The binder covers a mostly helical face of a bacterial protein, the thiamin/hydroxymethyl pyrimidine-binding YkoF putative domain-containing protein. Charged and aromatic side chains mingle on this surface, which is bordered by loops. The binder is an antibody Fv with a heavy and a light chain.

Target sequence: MLITAQFSIYPLKVENYGDYVYDTVRIVKSFGLDVTVGPTSSVTYGDSELIFKAFNEVMRQFEGKVHFVFVITLSNACPKP

Starting design: VH: QVHLVQSGSELKKPGASVKVSCKASGYTSDILEMKWVRQAPGQGLEWMGWIYIVSGKPAYAQGFTGRFVFSLDTSVDTAFLEISSLKTEDTGIYYCATQFLGGGDPDDPGLGHEDVWGRGTLVTVSS VL: QSVLTQPPSASGTPGQSVNISCSGSSSYIGNRPVYWYQQLPGTAPKLLIYRANIRPSGVPDRFSGSKSDTSASLAISGLRSEDEADYYCATFNLVEDDGLFGGGTKLTVL

Structure prediction before any mutation:
């Protein structure tokens, strides 16, 4: 199904957390999803199965490298822009 | 570890085509994009663009949106750069490169990016 | 002509320090990750510094970087003859799908 996903990454015990934000966006874009980067979070729109694969890859890339909080908000009520 | 092996040198005439390959081996599941860089003889590095590995979507830098095509064959972990209608100014070394997250530890997460470059492919275009 | 401007050359003697500058606009430097590459003669480039000031594993701590809104700097302390190479600053932005190299700086160690 088509959804909007707002997401933010919060790595723990790091000083360069902006690099993890950048890499999170990089990973999501690698799945062919467009990403709008906002001041506190990022937004993507697309097929839910593809978006969840992208989010799973974010977690896989950070596994064993950094502890993090990944905040995700999903909606099916936002029309495509 | 990831290694990038590029195809051998090419000698071509103007108007011909060339296809440079870049085969990835090792821990390739962590590669997200393959970058292409040109270096003309005696000149600096020039960013051509990249291709996203999962989606296959290319992104071309300004000036590379015409005769240059990035593609993938994921069955053999290989990226390709194809140049059509070759001109003498296309002479140079063509590098593939990728960047991935290096080692780290959640209790001491000083991890960084690692980069890997192919050795380059010399393409010579002359009459 | 590169949007990222580097001096075409730099020099020093063994044991000295040298700085290589990279100048641009805030849209190309201040708001983007900045990278430094070393290219030894006849070899592929090698990443020295990423995100303005971070060294990859295996890069000696005598290499360091810094950034302001419109410039970046690569510093090499304890200069050695093997540091004789071309040095490039670069910026990449995967969100906007663009990237640039500076024109390069040839470092000579006398």
């Amino acid at each position: 199904m088509l959804i909007t996903a707002q997401f933010s990454i919060y790595p723990l015990k790091v000083e360069n957390y902006g690099d993890y934000v950048y890499d999170t966006v990089r990973i999501v874009k690698s799945f062919g999803l467009d990403v709008t980067v906002g001041p506190t979070s990022s937004v993507t729109y697309g097929d839910s199965e593809l978006i969840f694969k992208a989010f799973n890859e974010v977690m896989r890339q950070f596994e064993g490298k950094v502890h993090f909080v990944f905040v995700i908000t999903l909606s099916n009520a936002c029309p495509k822009p | 570890q990831v290694h990038l092996v590029q195809s051998g040198s090419e000698l071509k005439k103007p108007g011909a085509s060339v296809k440079v390959s870049c085969k990835a081996s090792g821990y390739t599941s962590d590669i997200l994009e393959m970058k292409w860089v040109r270096q003309a003889p005696g000149q600096g590095l020039e960013w051509m663009g990249w291709i996203y590995i999962v989606s296959g979507k290319p992104a071309y830098a300004q000036g590379f949106t015409g005769r240059f095509v990035f593609s993938l064959d994921t069955s053999v972990d290989t990226a390709f750069l194809e140049i059509s209608s070759l001109k003498t100014e296309d002479t140079g070394i063509y590098y593939c490169a990728t960047q991935f997250l290096g080692g780290g530890d959640p209790d001491d997460p000083g991890l960084g990016h690692e980069d890997v470059w192919g050795r380059g492919t010399l393409v010579t275009v002359s009459s | 002509q590169s949007v990222l401007t580097q001096p075409p050359s730099a020099s020093g003697t063994p044991g000295q320090s040298v700085n290589i500058s990279c100048s641009g606009s805030s849209s190309y430097i201040g708001n983007r990750p900045v990278y430094w590459y070393q290219q030894l003669p006849g070899t592929a480039p090698k990443l020295l510094i990423y995100r303005a000031n971070i060294r990859p594993s295996g890069v000696p701590d005598r290499f360091s970087g810094s950034k302001s809104d419109t410039s970046a700097s690569l510093a090499i302390s304890g200069l050695r003859s093997e540091d004789e190479a071309d040095y490039y600053c670069a910026t990449f932005n995967l969100v906007e799908d663009d990237g640039l190299f500076g024109g390069g700086t040839k470092l000579t160690v006398l």

Residues are numbered sequentially along each chain, not by an antibody scheme. Every structure here is modelled, and every effect on binding is a computed judgement of that modelled interface, not a measurement. Each mutant is compared with the reference, the best design so far.

In the starting design, heavy CDR-H1 and CDR-H2 lie around target Arg26 to Gly32, with CDR-H1 also reaching Arg60 and Gln61. The long CDR-H3 extends to the target loops around Lys13 and Lys65. The light chain meets the target from Asp19 to Lys29.

Heavy Val54His changes a CDR-H2 residue that rests against target Phe31. The mutation is predicted to be tolerated, with no clear gain, and the starting design remains the reference. The histidine keeps Phe31 and adds target Ser30, while heavy Lys57 leaves target Gly32 for a salt bridge with Asp34. The site seems to have room for a larger, more polar side chain.

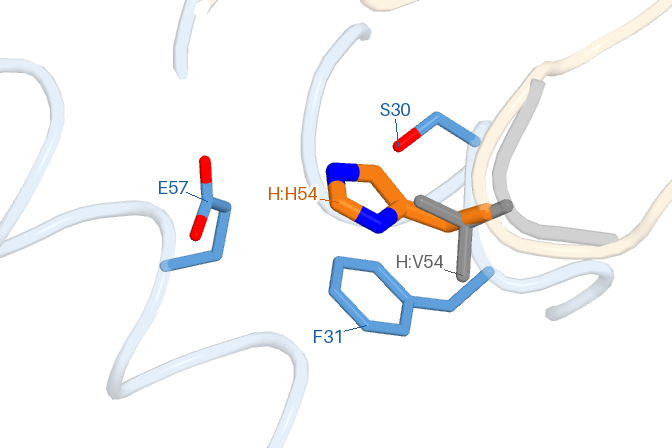
Heavy Val54His near target Ser30, Phe31 and Glu57, with the old side chain gray, the new one orange and target residues blue. Only one of the repeated predictions is pictured each time, with dashes for its possible hydrogen bonds; a bond that most other predictions lack is treated as absent in the text.

Heavy Tyr52Phe + Ser55Thr alters the same loop. Tyr52 lies against target Ser30, and Ser55 touches target Phe31 and makes a backbone-to-backbone hydrogen bond with Ser30. Computed binding goes down, and the pair is dropped. Both new residues keep their packing partners, but the backbone bond disappears, as does the hold of heavy Lys57 on target Gly32. The branched threonine may shift the turn, though the missing tyrosine hydroxyl could also matter.

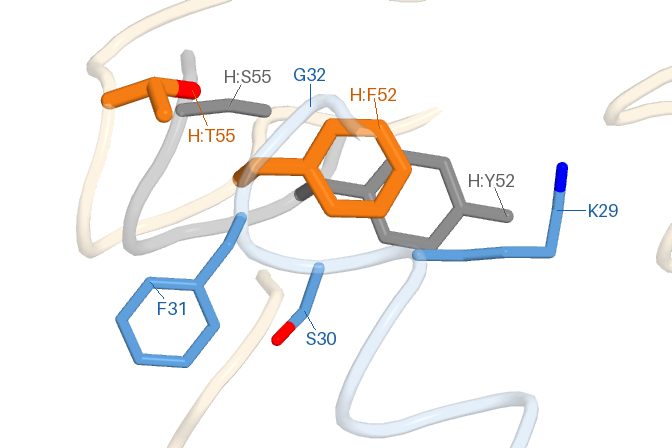
Heavy Tyr52Phe + Ser55Thr beside target Lys29, Ser30, Phe31 and Gly32.

Heavy Gly104Ser adds a side chain where CDR-H3 only grazes target Gly64 and Lys65. Predicted affinity is about unchanged, so the reference stands. The serine just brushes Gly64, probably too far out to contribute.

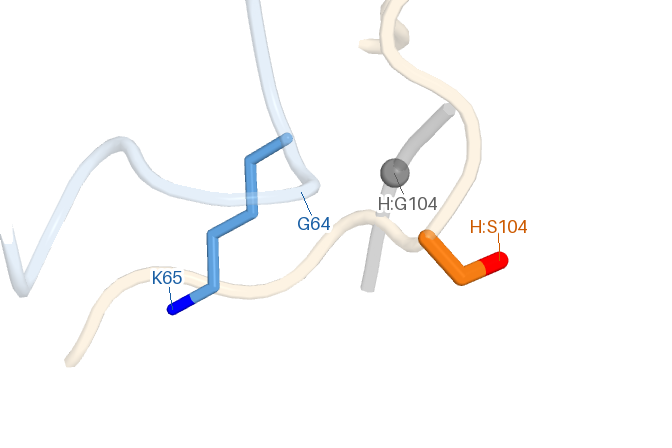
Heavy Gly104Ser with target Gly64 and Lys65.

Light Phe92Tyr puts a hydroxyl on a CDR-L3 residue whose backbone hydrogen-bonds to target Tyr22. This mutant is neither a better nor a poorer predicted binder and is not kept. The tyrosine makes only marginal contact with Tyr22, so that bond appears dispensable.

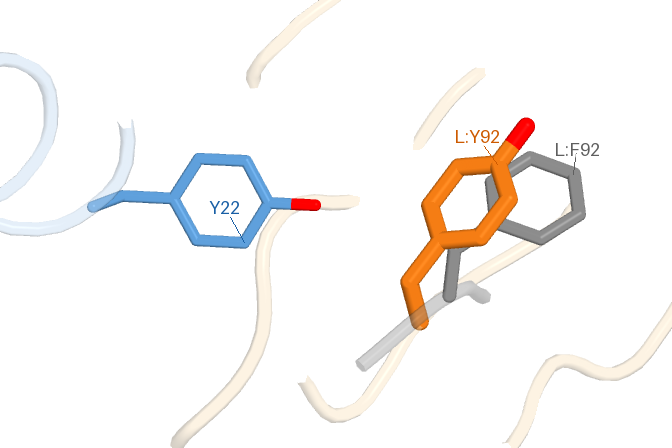
Light Phe92Tyr next to target Tyr22.

Heavy Gly104Trp + Pro109Val replaces the same glycine along with a proline that nestles against target Lys13, Val14 and Val66. The combination is predicted to be damaging and is set aside. Trp104 reaches target Lys65, but Val109 holds no stable contact, and heavy Ser29 loses its backbone bond to target Arg60. The proline ring may both fill its patch and brace the loop, although the bulky tryptophan could share the blame.

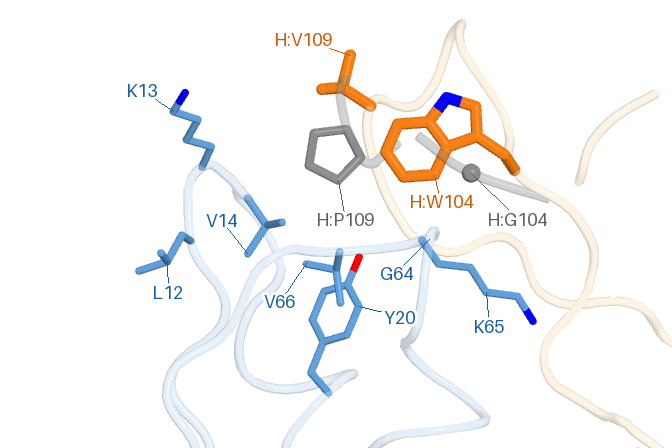
Heavy Gly104Trp + Pro109Val among target Lys13, Val14, Tyr20, Lys65 and Val66.

Heavy Leu101Ile rearranges a CDR-H3 side chain that sits against target Asp23, Gln61 and Phe62, with its backbone bonded to Lys65. Predicted affinity rises, and this mutant becomes the reference. Isoleucine retains all these contacts and adds target Ile27. Moving the branch closer to the backbone plausibly fits this partly hydrophobic recess better without adding volume.

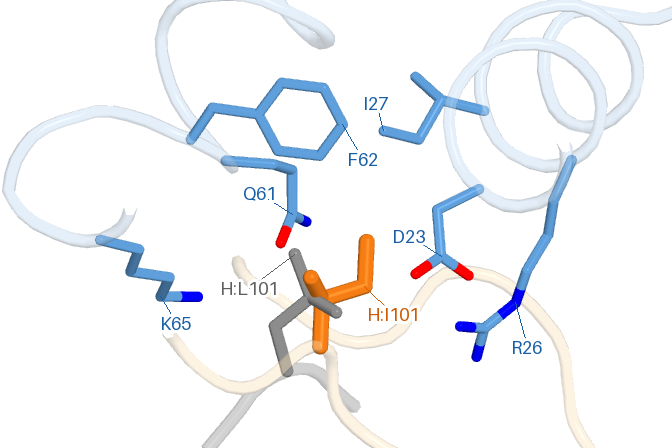
Heavy Leu101Ile surrounded by target Asp23, Arg26, Ile27, Gln61, Phe62 and Lys65.

Heavy Ile101Trp + light Phe92Ile changes that new isoleucine and the phenylalanine, which now only skims target Tyr22. The result is a far poorer predicted binder, and the reference is unchanged. Trp101 gains target Tyr20 but gives up Ile27, Gln61 and the backbone bond to Lys65, while light Ile92 stays marginal. An indole is probably too large for the recess, though the light mutation is not tested alone.

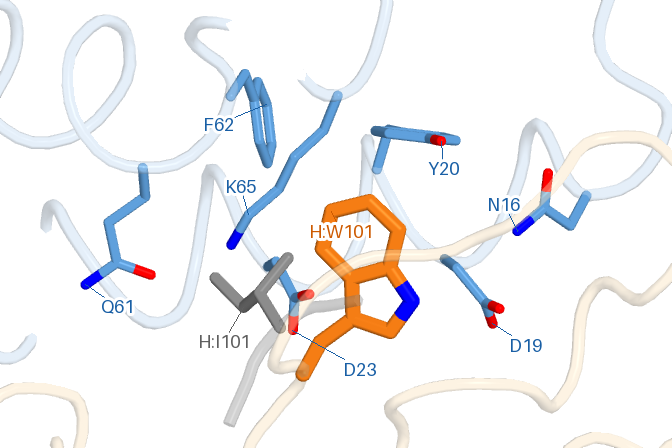
Heavy Ile101Trp with target Tyr20, Asp23, Gln61, Phe62 and Lys65.

Heavy Glu33Trp + light Leu94Arg involves two neighbours of target Arg26. Glu33 forms a salt bridge with it, and Leu94 lies against it and target Tyr22 while bonding to Lys29 through its backbone. Computed binding goes down sharply, and the mutant is discarded. No reliable pose emerges, so new contacts cannot be read. Removing an acid and adding a base near Arg26 and Lys29 would be expected to hurt, as might the bulk of tryptophan.

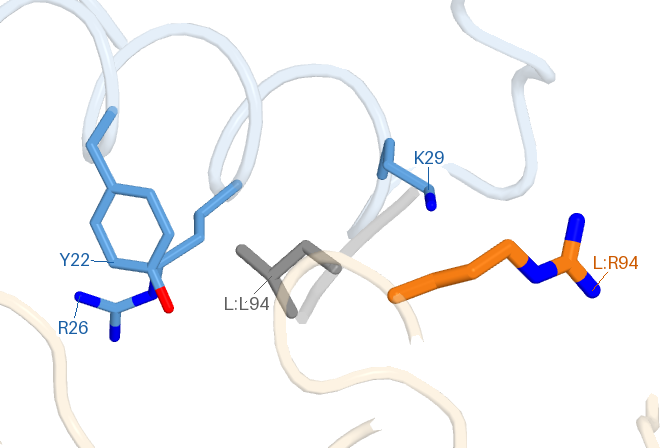
Light Leu94Arg near target Tyr22, Arg26 and Lys29.

Heavy Glu33Asn + light Phe92Met again replaces the salt-bridge partner of target Arg26, together with the residue at the fringe of target Tyr22. Predicted affinity falls steeply, and neither mutation is kept. Neither new residue stays in touch with the target, and heavy Ser29 and Asp30 lose their backbone bonds to target Arg60 and Gln61. Heavy Gln99 gains a hydrogen bond to Arg26, apparently a poor substitute for a charge. Both mutants lacking Glu33 fare badly, which implicates the salt bridge without isolating it.

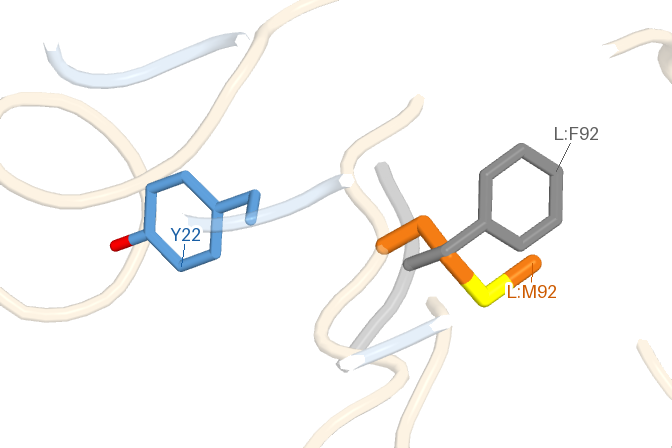
Light Phe92Met beside target Tyr22.

Light Asp97Glu lengthens the acid that pairs with target Lys29. Computed binding holds level, and the aspartate stays. Glutamate preserves the salt bridge and adds some packing against the lysine, whose flexible side chain can presumably meet either length.

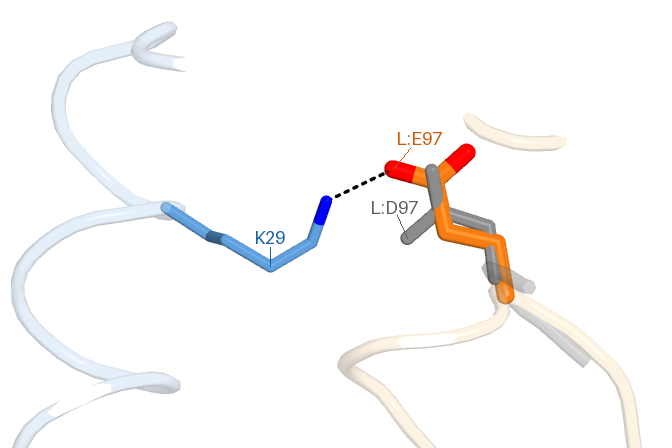
Light Asp97Glu facing target Lys29.

Heavy Leu32Tyr changes a CDR-H1 residue lying across target Arg26, Ile27 and Ser30. It is predicted to be advantageous and joins heavy Ile101 in the new reference. The tyrosine keeps these contacts, extends to target Glu57 and hydrogen-bonds to Glu57 and Gln61. The backbones of heavy Tyr32, Ile53 and Val54 also gain bonds to target Ser30. A ring tipped with a hydroxyl seems well suited to covering the nonpolar surface of one helix while reaching polar groups on the next.

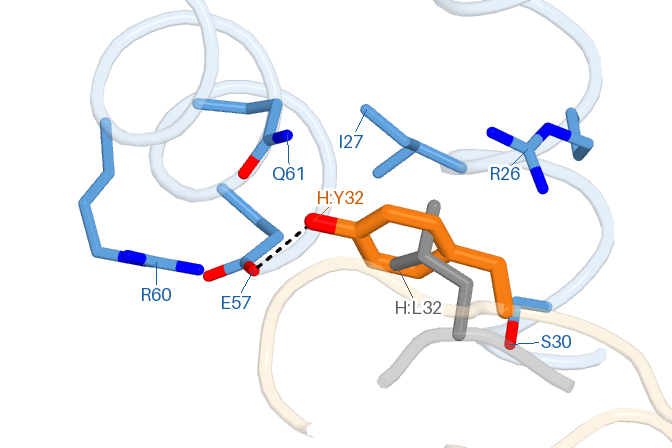
Heavy Leu32Tyr amid target Arg26, Ile27, Ser30, Glu57, Arg60 and Gln61.

Heavy Gly103Ser + Asp107Val alters two CDR-H3 residues that in this reference only brush target Lys65 and Lys13, respectively. The pair is predicted to be tolerated but is not carried forward. Ser103 remains marginal, Val107 has no lasting contact, and heavy Ile101 and Asp105 lose backbone bonds to Lys65. The contacts do not explain why these losses cost so little.

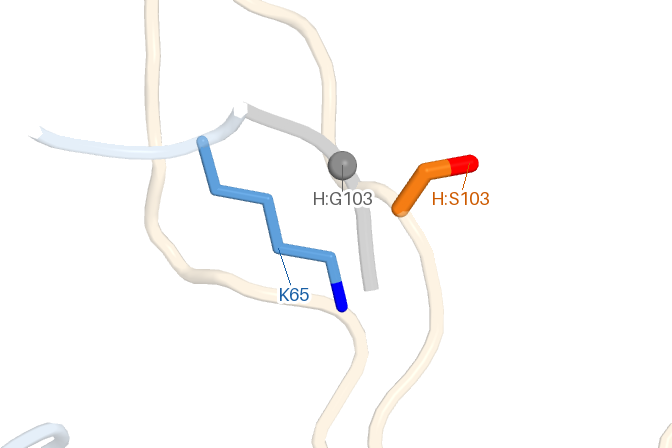
Heavy Gly103Ser close to target Lys65.

Heavy Tyr52Glu + light Tyr35Lys swaps two aromatic rings for charges. Tyr52 now lies against target Lys29 and Ser30, and light Tyr35, in CDR-L1, scarcely reaches target Tyr22. This is a much poorer predicted binder and is dropped. The model finds no trustworthy pose. Losing ring packing, against the target or within the antibody, may be responsible, but the two mutations cannot be separated.

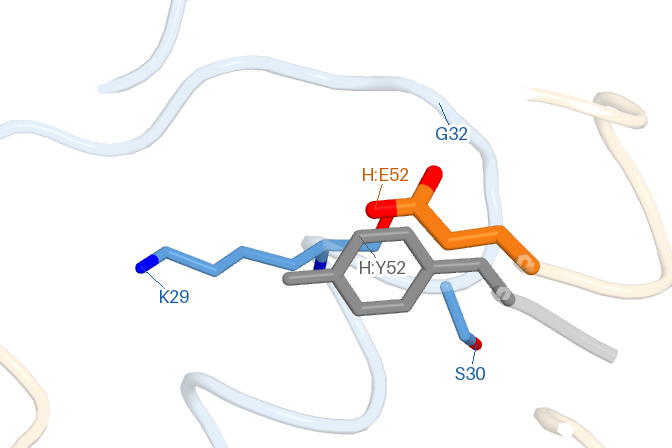
Heavy Tyr52Glu with target Lys29, Ser30 and Gly32.

Heavy Gly104Val returns to the glycine at the edge of target Gly64 and Lys65. Predicted affinity barely moves, and the reference is retained. Valine only grazes target Tyr20 and Lys65. As with serine, a modest side chain seems to fit here without finding much to grip.

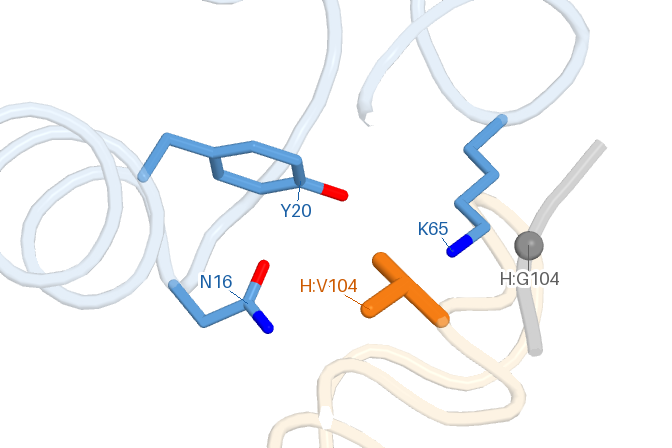
Heavy Gly104Val near target Asn16, Tyr20 and Lys65.

Heavy Asp105Glu extends a residue that meets target Lys65 through a backbone-to-backbone hydrogen bond. Computed binding stays about the same, so the mutation is left out. The bond is lost and the glutamate hardly touches target Gly64, again suggesting that this part of CDR-H3 can shift at little cost.

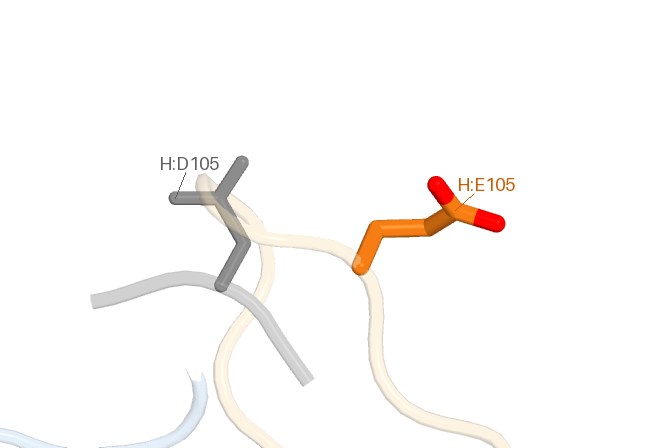
Heavy Asp105Glu, with the old binder laid onto the new pose and no target residue near enough to draw.

Heavy Leu111Tyr + light Asp97Ile replaces a leucine tucked against target Tyr20, Phe62 and Lys65, and the acid paired with target Lys29. The mutant is predicted to be severely damaging and is not adopted. Tyr111 leaves all those partners for target Asn16, and Ile97 makes no persistent contact. A ring too big for the leucine's site, the missing salt bridge, or both could account for this.

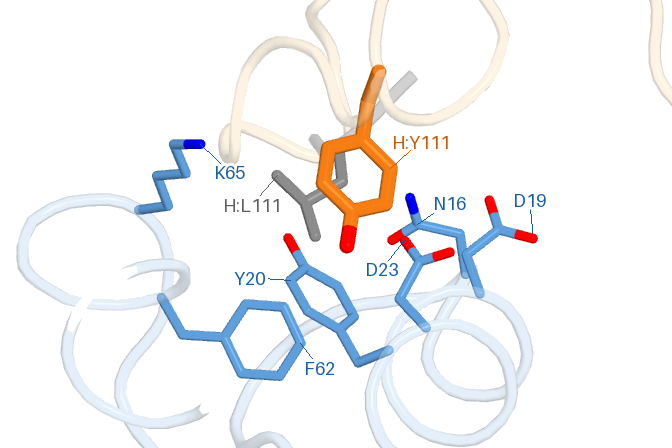
Heavy Leu111Tyr among target Asn16, Asp19, Tyr20, Asp23, Phe62 and Lys65.

Light Leu94Val + Val95Ile shrinks one CDR-L3 side chain and enlarges the next. Leu94 lies against target Tyr22 and Arg26 with a backbone bond to Lys29, and Val95 now touches target Val37. Computed binding goes up, and the pair enters the reference. Those contacts all persist, and the backbones of light Val94 and Phe92 gain hydrogen bonds to Tyr22. Redistributing the hydrophobic bulk may seat the loop more snugly, though neither mutation can be credited alone.

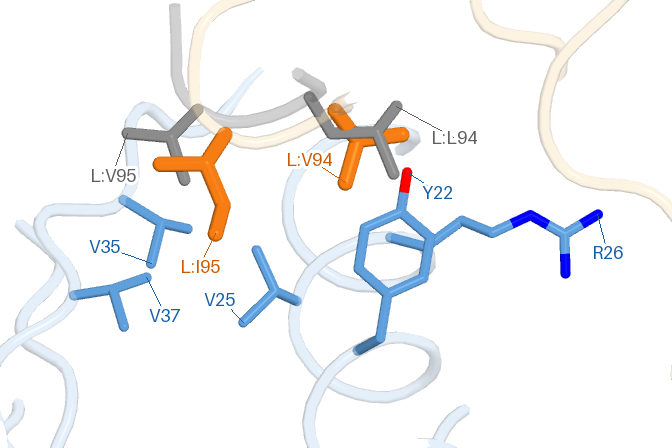
Light Leu94Val + Val95Ile against target Tyr22, Val25, Arg26, Val35 and Val37.

The best design overall carries heavy Leu32Tyr + Leu101Ile and light Leu94Val + Val95Ile. It is a far better predicted binder than the start, and its interface is modelled with confidence.

Final design: VH: QVHLVQSGSELKKPGASVKVSCKASGYTSDIYEMKWVRQAPGQGLEWMGWIYIVSGKPAYAQGFTGRFVFSLDTSVDTAFLEISSLKTEDTGIYYCATQFIGGGDPDDPGLGHEDVWGRGTLVTVSS VL: QSVLTQPPSASGTPGQSVNISCSGSSSYIGNRPVYWYQQLPGTAPKLLIYRANIRPSGVPDRFSGSKSDTSASLAISGLRSEDEADYYCATFNVIEDDGLFGGGTKLTVL

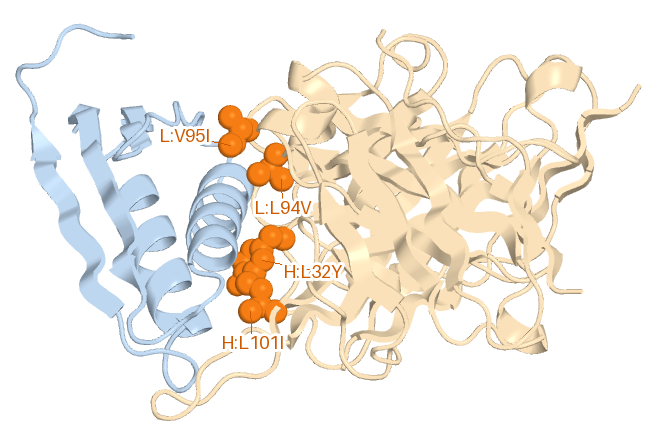
The whole final complex, with the target pale blue, the binder pale orange and the side chains that differ from the start as orange spheres.

For this target, the predictions favor close packing along the helix from Tyr22 to Ser30, with acids facing its basic residues. The clearest preferences are a tyrosine at heavy 32, bridging to target Glu57 and Gln61, and a compact isoleucine at heavy 101, against target Asp23 and Gln61. Valine and isoleucine together suit light 94 and 95, over target Tyr22, Arg26 and Val37.

On the evidence of paired mutations, the predictions also favor keeping heavy Glu33 opposite target Arg26 and an acid of either length at light 97 opposite target Lys29. The same goes for heavy Tyr52 and Ser55 at target Ser30, and for heavy Pro109 and Leu111 against target Val14 and Tyr20. The salt bridges from heavy Asp30 to target Arg60 and from light Arg51 to target Asp19 and Asp23 are present at both start and finish, but are untested.

Heavy 54, 103 to 105 and 107 accept several substitutions without predicted gain. The changes to avoid, each seen only within a pair, are large aromatics at heavy 101 or 111, charges replacing heavy Tyr52 or light Tyr35, a base at light 94, and removal of the acids that face target Arg26 and Lys29.